# Editing a minibinder against a putative phiE125 gp8 family phage protein

The target is a putative phiE125 gp8 family phage protein from Rhodothalassium salexigens.

Target sequence: MRASLKRIDAPAAPAVATQAVAAHLRLEDADAIAGLEPLIAQATEALERHLRRALIEQRFRLRLGQWPLGAVRLPRPPLIAVDAVTVTDAQGTEQPVDPALYHVDTDAEPGLLTPVRASALPAPQGPAGAVTLTFTAGYGAGWNQVPDDLRGAIVMTVAHWYDRRDGDTALPPGARALVAGYRMIGL

Starting binder: SYPEMFPQLMRAYFRLRDQLREALRGASEEERYRALDELDEAFARAFAQLLAEYQRWRRRHRRRRS

Folding the sequences together gives this model.
């Protein structure tokens, strides 16, 4: 079965406070501090790819050609909410699925969407038929909701890249060690 | 308190990082990068140990509050 995942709303806030990173690097110049923002964004995205997680809440769209057998696994934990579910009708128009037809388990990793009964969910129709799930994932809206060790890994990574002139953009070994327990094993 | 442990650890890390950077003034860029990487790995191990001890303390503390 084919599946695609797209981020449709990016994080609205950084995963670490820019001023906190600046303080650690002893930067006081306003231009130097502003220059940290793209490094923080890059380090955050590198960590999110490494962990297959979302840190600051952001929205994704998952498209499936058909309902899977059993539960839908929602990538990029932790799941906050399923915002909308649609299926295509015979005319190729997306029709909303009644939320009463499914359960959402936000405590599971990955988060799960399960029909309330076997065959409760309408099937997508037509040759381009699809199920579309729009969902929000992350630890919360602000940096203070992101776990300390994930924030620490970002700060270490920014410091690492800031000090290097060789263009290396890999997560440093210390940052990878800090977050080893967050990797989704068996994906 | 235990929630404040992470900011203190990060301050200690960057203080040691600055001291190491100063001590290696005049070394090659490769030597400096290697030394900073070793510091990062040592820091990650120390943090993991402290976090494990904190989590054990928190579990004992919760049981005593019931």
């Amino acid at each position: 079965m084919r599946a695609s995942l797209k981020r449709i709303d990016a994080p609205a806030a950084p995963a670490v406070a820019t001023q906190a990173v600046a303080a650690h690097l002893r930067l006081e110049d306003a231009d130097a501090i502003a220059g940290l923002e793209p490094l923080i964004a890059q380090a955050t995205e590198a960590l999110e790819r490494h962990l297959r997680r979302a840190l600051i809440e952001q929205r994704f769209r998952l498209r499936l050609g058909q309902w899977p057998l059993g539960a839908v696994r929602l990538p990029r934990p932790p799941l906050i909410a399923v915002d909308a579910v649609t299926v295509t009708d015979a005319q190729g128009t997306e029709q909303p699925v009644d939320p009463a037809l499914y359960h959402v388990d936000t405590d599971a990793e990955p988060g799960l969407l399960t029909p309330v009964r076997a065959s409760a969910l309408p099937a997508p129709q037509g040759p381009a038929g699809a199920v579309t799930l729009t969902f929000t994932a992350g630890y919360g809206a602000g940096w203070n909701q992101v776990p300390d060790d994930l924030r620490g890994a970002i700060v270490m990574t920014v410091a690492h890249w800031y000090d290097r002139r060789d263009g290396d953009t890999a997560l440093p070994p210390g940052a990878r060690a800090l977050v080893a327990g967050y990797r989704m094993i068996g994906l | 308190s235990y929630p404040e442990m992470f900011p203190q650890l990060m301050r200690a890390y960057f203080r040691l990082r600055d001291q190491l950077r100063e001590a290696l003034r005049g070394a090659s860029e490769e030597e400096r990068y290697r030394a900073l990487d070793e510091l990062d790995e040592a820091f990650a191990r120390a943090f993991a140990q402290l976090l494990a001890e904190y989590q054990r303390w928190r579990r004992r503390h919760r049981r005593r509050r019931s």

All structures and outcomes here are computed predictions, with no laboratory measurement behind them.

## Round 1: Y13->F

Y13, in the binder's first helix, rests against target M156. With phenylalanine in its place, the modelled interface improves, and this becomes the running best.

F13 keeps the M156 contact, so the hydroxyl appears dispensable beside this nonpolar side chain. Elsewhere, binder A44 settles against target A177 and L178, while binder R17 loses its packing and backbone hydrogen bond with target A159. The benefit may lie in that rearrangement.

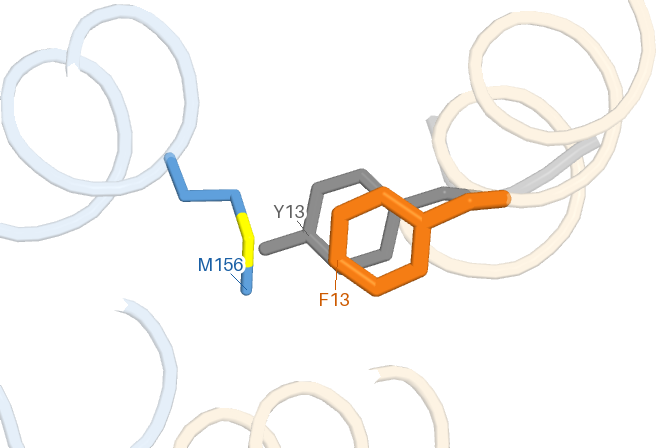
Y13->F beside target M156, with the old side chain gray, the new one orange and target residues blue. In every panel, a dashed line is a polar contact in that particular model; some don't hold up in repeat predictions, and the text doesn't count them.

## Round 2: F47->Y

In the binder's second helix, F47 lies against target D149 and L178. Adding a hydroxyl is predicted to be beneficial, and Y47 joins F13 in the running best.

The contact partners stay the same. Tyrosine plausibly suits this mixed site by offering a ring to the leucine and a polar tip to the aspartate.

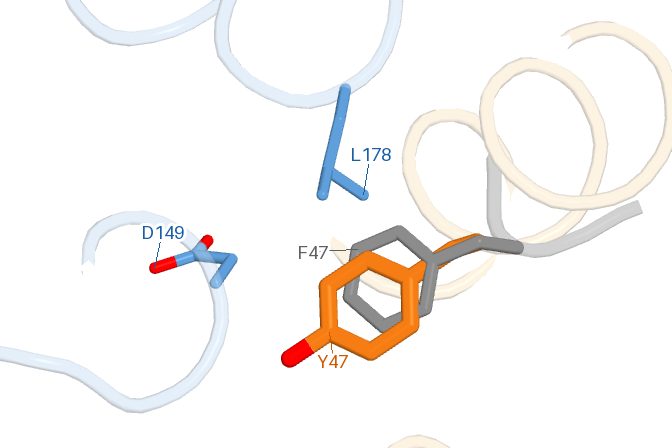
F47->Y with target D149 and L178.

## Round 3: R21->Y

The binder's first helix forms a salt bridge from R21 to target D163. The tyrosine replacement ranks worse than the running best.

Y21 only grazes target R26. Binder Y33 gains a hydrogen bond to the backbone of target R164, but this apparently cannot make up for the lost charge pair.

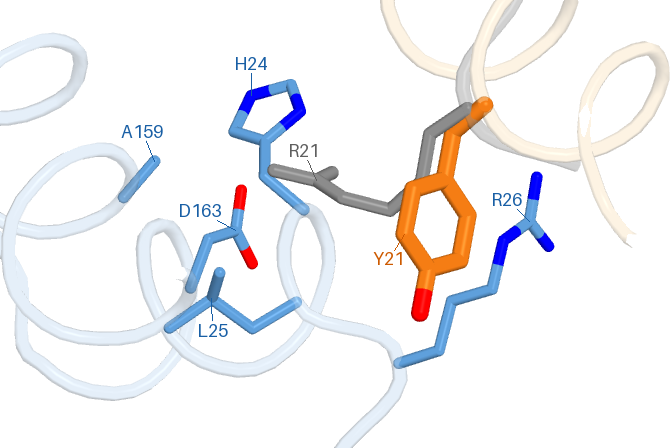
R21->Y near target R26 and D163.

## Round 4: F14->H

F14, also in the first helix, nestles against target H24 and V155. With histidine here, predicted affinity falls sharply.

The model cannot place this variant reliably, so there are no new contacts to interpret. Histidine is aromatic but smaller and more polar, and probably a poor substitute against a valine.

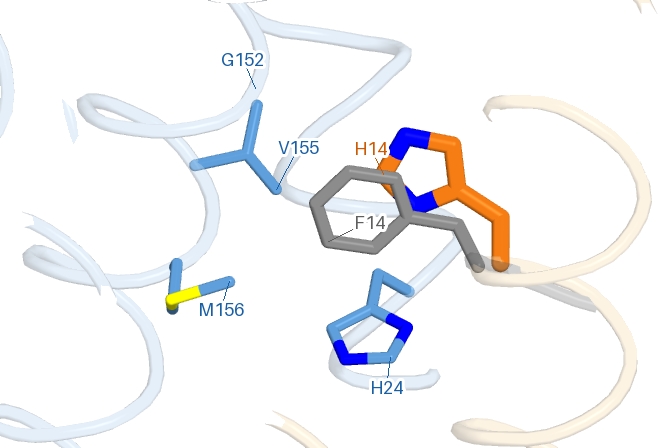
F14->H overlaid on the earlier pose, near target H24 and V155.

## Round 5: Y47->N

This replacement trades the binder ring that spans target D149 and L178 for a short amide. The variant is inferior by the score.

N47 still touches L178 but no longer reaches D149. Polarity alone seems insufficient without the ring's length and surface.

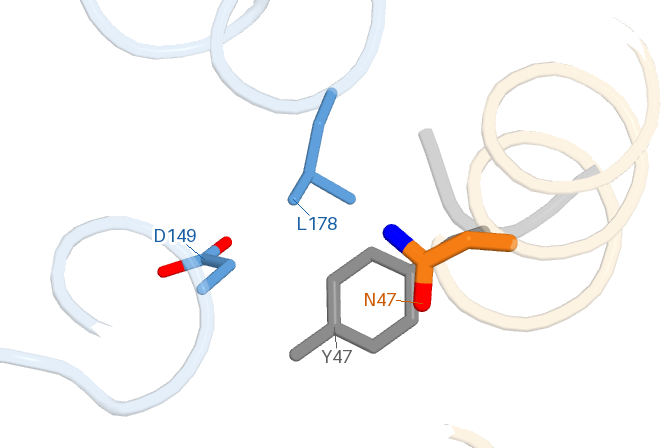
Y47->N with target D149 and L178.

## Round 6: M10->N

M10 extends from the binder's first helix to target G152. When it becomes asparagine, the modelled interface deteriorates badly.

No dependable binding arrangement emerges. Glycine leaves a shallow hollow on a helix, which a flexible, nonpolar methionine can likely cover better than a short polar side chain.

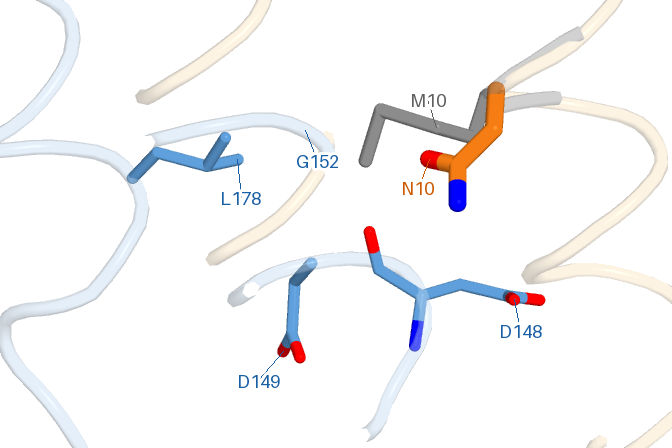
M10->N overlaid on the earlier pose, near target D149, G152 and L178.

## Round 7: E41->P

From the binder's second helix, E41 leans on target P173. Proline at this position is predicted to be deleterious.

The binder adopts a different pose, with P41 against target T169 and A170. Proline lacks the backbone hydrogen needed for helical hydrogen bonding, so distortion of the helix may explain the shift.

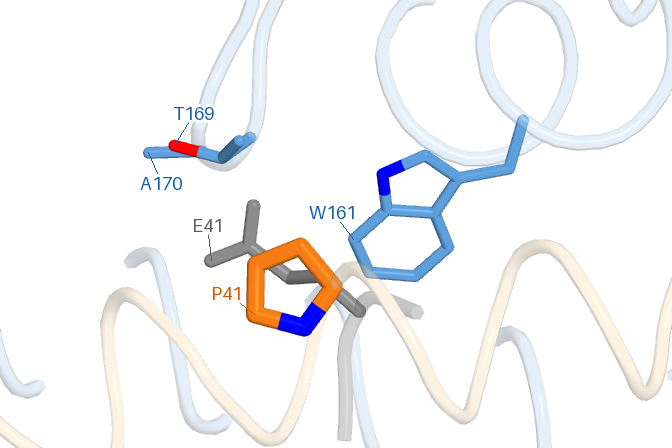
E41->P near target T169 and A170, with the old binder overlaid on the new pose.

## Round 8: F43->Y

In the running best, F43 of the second helix only brushes target L178. The tyrosine version ranks worse.

Y43 meets target M156 and G174, binder F14 gains M156, and binder R17 recovers its hold on target A159. However, binder D40 loses M156, and binder A44 leaves target A177 and L178. Making room for a hydroxyl in these largely nonpolar surroundings may unseat the second helix.

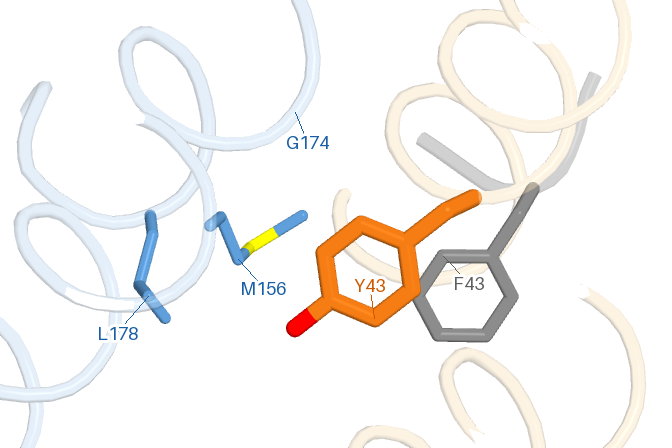
F43->Y near target M156, G174 and L178, with the old binder overlaid on the new pose.

## Round 9: A44->E

A44 tucks the binder's second helix against target A177 and L178. With glutamate, predicted affinity falls steeply.

The complex has no trustworthy pose. A longer, charged side chain probably fits poorly in the nonpolar space that a methyl group occupies.

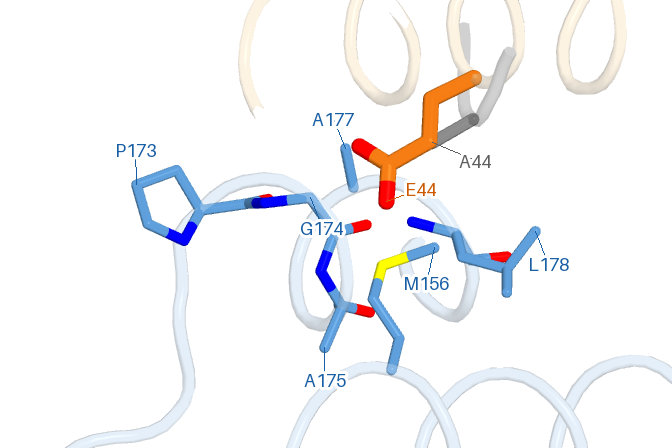
A44->E overlaid on the earlier pose, near target A177 and L178.

## Round 10: F14->A

Here the binder's ring against target H24 and V155 is cut back to a methyl group. The result is far inferior by the score.

As with histidine, the model finds no convincing placement. The two replacements suggest that this site needs both bulk and hydrophobic character.

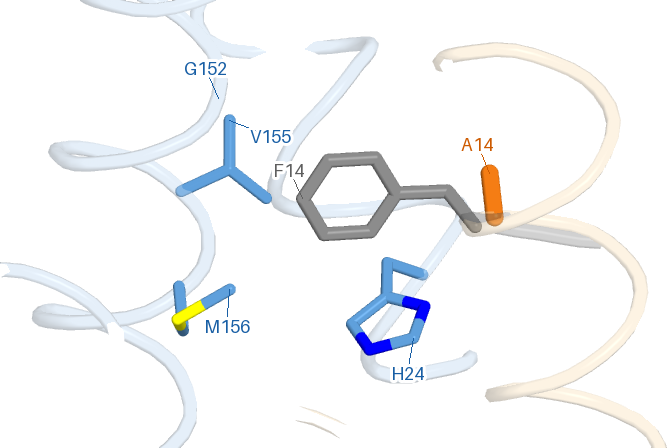
F14->A overlaid on the earlier pose, near target H24 and V155.

## Round 11: Y47->L

Binder Y47, still touching target D149 and L178, now becomes leucine. The modelled interface deteriorates.

L47 contacts target A177 and L178 but misses D149. Binder A44 loses both its partners, and binder D40 loses target M156. Since asparagine also misses D149, the reach of an aromatic ring seems to matter here.

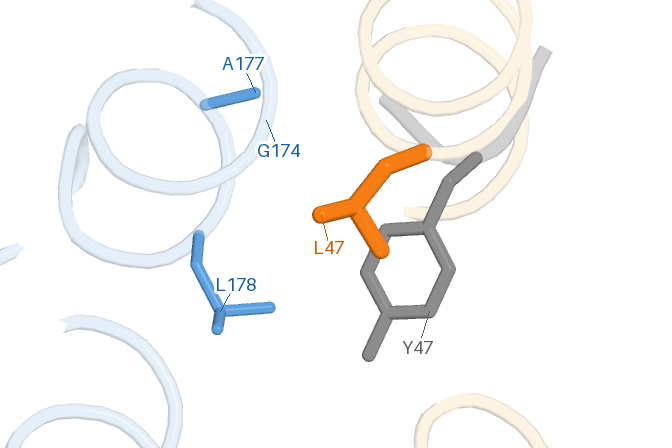
Y47->L near target A177 and L178, with the old binder overlaid on the new pose.

## Round 12: A44->W

Tryptophan replaces the binder's small alanine facing target A177 and L178. This ranks far below the running best.

The variant's placement is uncertain. With both a charged and a large hydrophobic residue faring badly, lack of room is the simplest shared explanation.

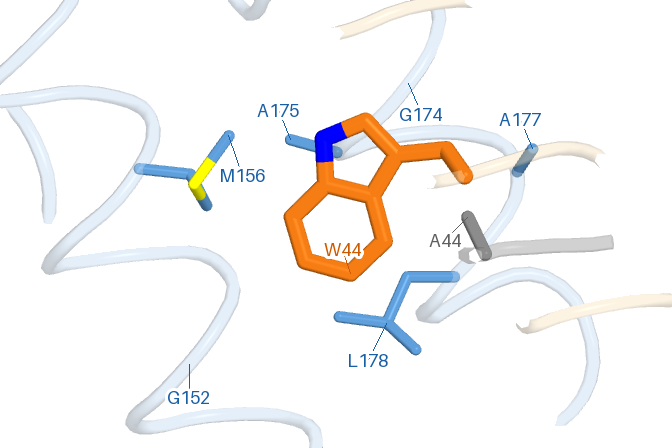
A44->W near target M156, A177 and L178.

## Round 13: D40->E

D40, in the binder's second helix, touches target M156. Lengthening it by one methylene raises predicted affinity, and E40 is carried forward with F13 and Y47.

E40 retains M156 and also reaches target H160, packing against it and forming a hydrogen bond. Binder F43 now rests properly on target L178. The added length likely brings the same charge within reach of a polar partner.

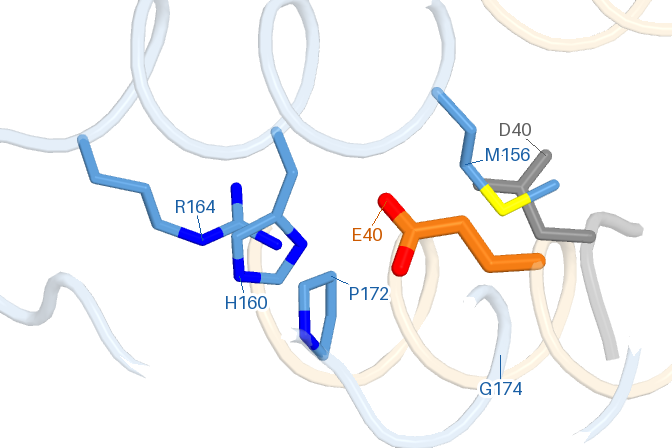
D40->E with target M156 and H160.

## Round 14: E31->V

E31 belongs to the binder's second helix and has no persistent contact with the target. Valine here is predicted to be strongly deleterious.

V31 makes no lasting contact either, and binder M10 loses target V155. The contacts do not explain so large a drop, though valine's weaker preference for helices might contribute.

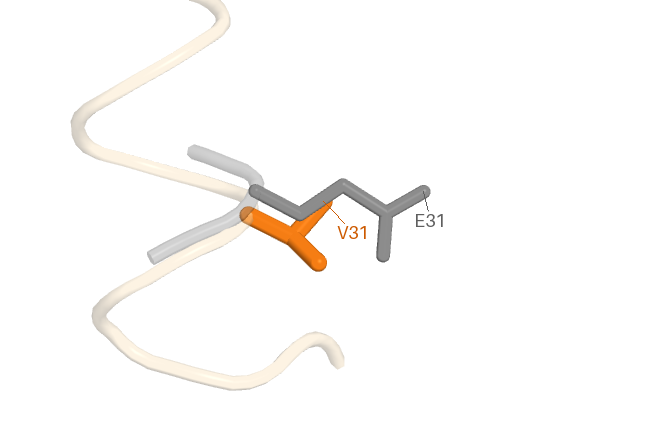
E31->V, with no target residue close enough to draw.

## Round 15: Y33->R

Y33 of the second helix hydrogen-bonds to the backbone of target D163 and lies against target R164. With arginine, the design is much inferior by the score.

R33 gives up both interactions for a salt bridge to target D166. Binder E40 also pairs with R164, and binder M10 gains target M156. Exposed salt bridges may be worth less than the ring's fit against this loop, although the contacts leave the size of the loss unclear.

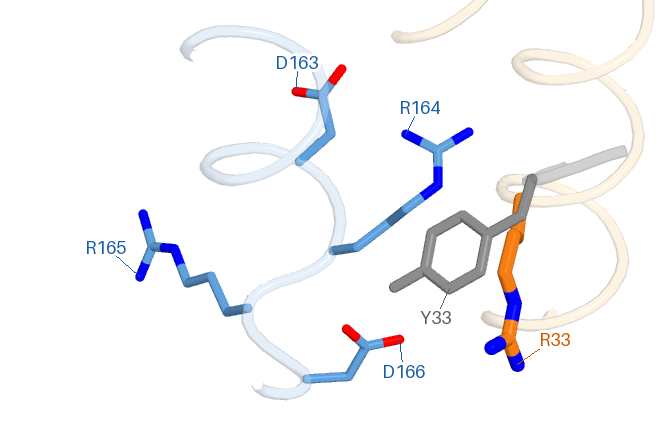
Y33->R near target D163, R164 and D166.

## Round 16: F6->M

Early in the binder's first helix, F6 covers target D148, D149, G152 and L178. Methionine is predicted to be roughly neutral, and the running best keeps F6.

M6 preserves these contacts except for L178, suggesting that a sizeable nonpolar side chain can serve here without being aromatic.

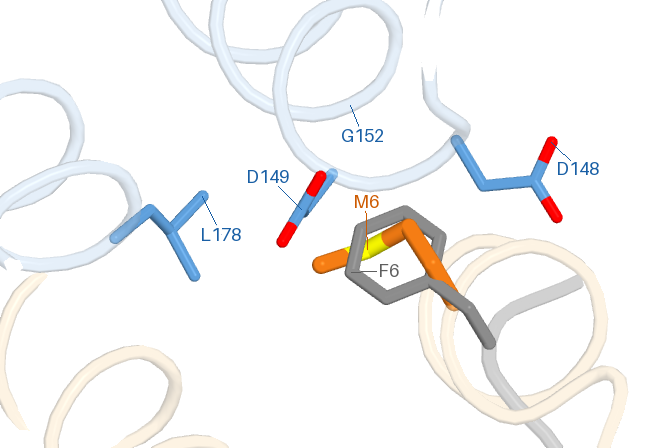
F6->M with target D148, D149, G152 and L178.

## The resulting design

The best design overall carries Y13->F/D40->E/F47->Y. It ranks far better than the starting binder, and its interface is predicted with confidence.

Final binder: SYPEMFPQLMRAFFRLRDQLREALRGASEEERYRALDELEEAFARAYAQLLAEYQRWRRRHRRRRS

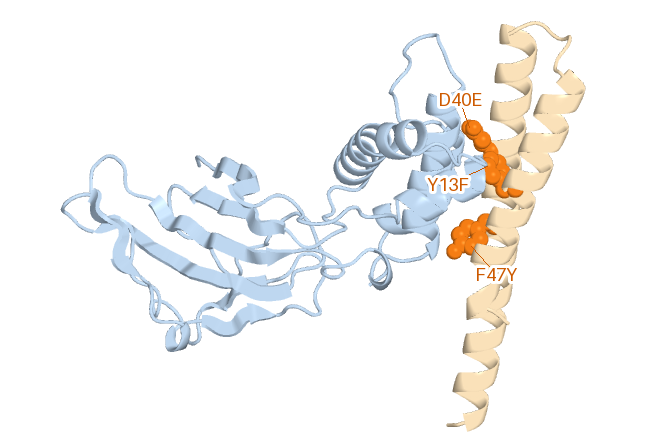
The whole final complex, with the target pale blue, the binder pale orange and the changed side chains as orange spheres.

## What this target wants

The predictions favor a hydrophobic center over target G152, V155, M156, A159, A177 and L178. The binder's first helix supplies M10, F13 and F14, with phenylalanine or methionine at position 6. Its second helix supplies F43 and a small alanine at 44.

Around that center, they favor polar groups with enough reach. Binder E40 hydrogen-bonds to target H160, and in the final model binder Y47 does so to target D149. Binder Y33 fits against target D163 and R164, and binder R21 pairs with D163. The final salt bridges from binder R17, D18 and D37 to target D163, R26 and R164, respectively, look useful but are not tested by any replacement.

The predictions disfavor smaller or more polar residues at binder positions 10 and 14, a hydroxyl at 43, larger residues at 44, and loss of the ring at 33 or 47. They also argue against proline at 41 and valine at 31, even though the latter position makes no lasting contact with the target.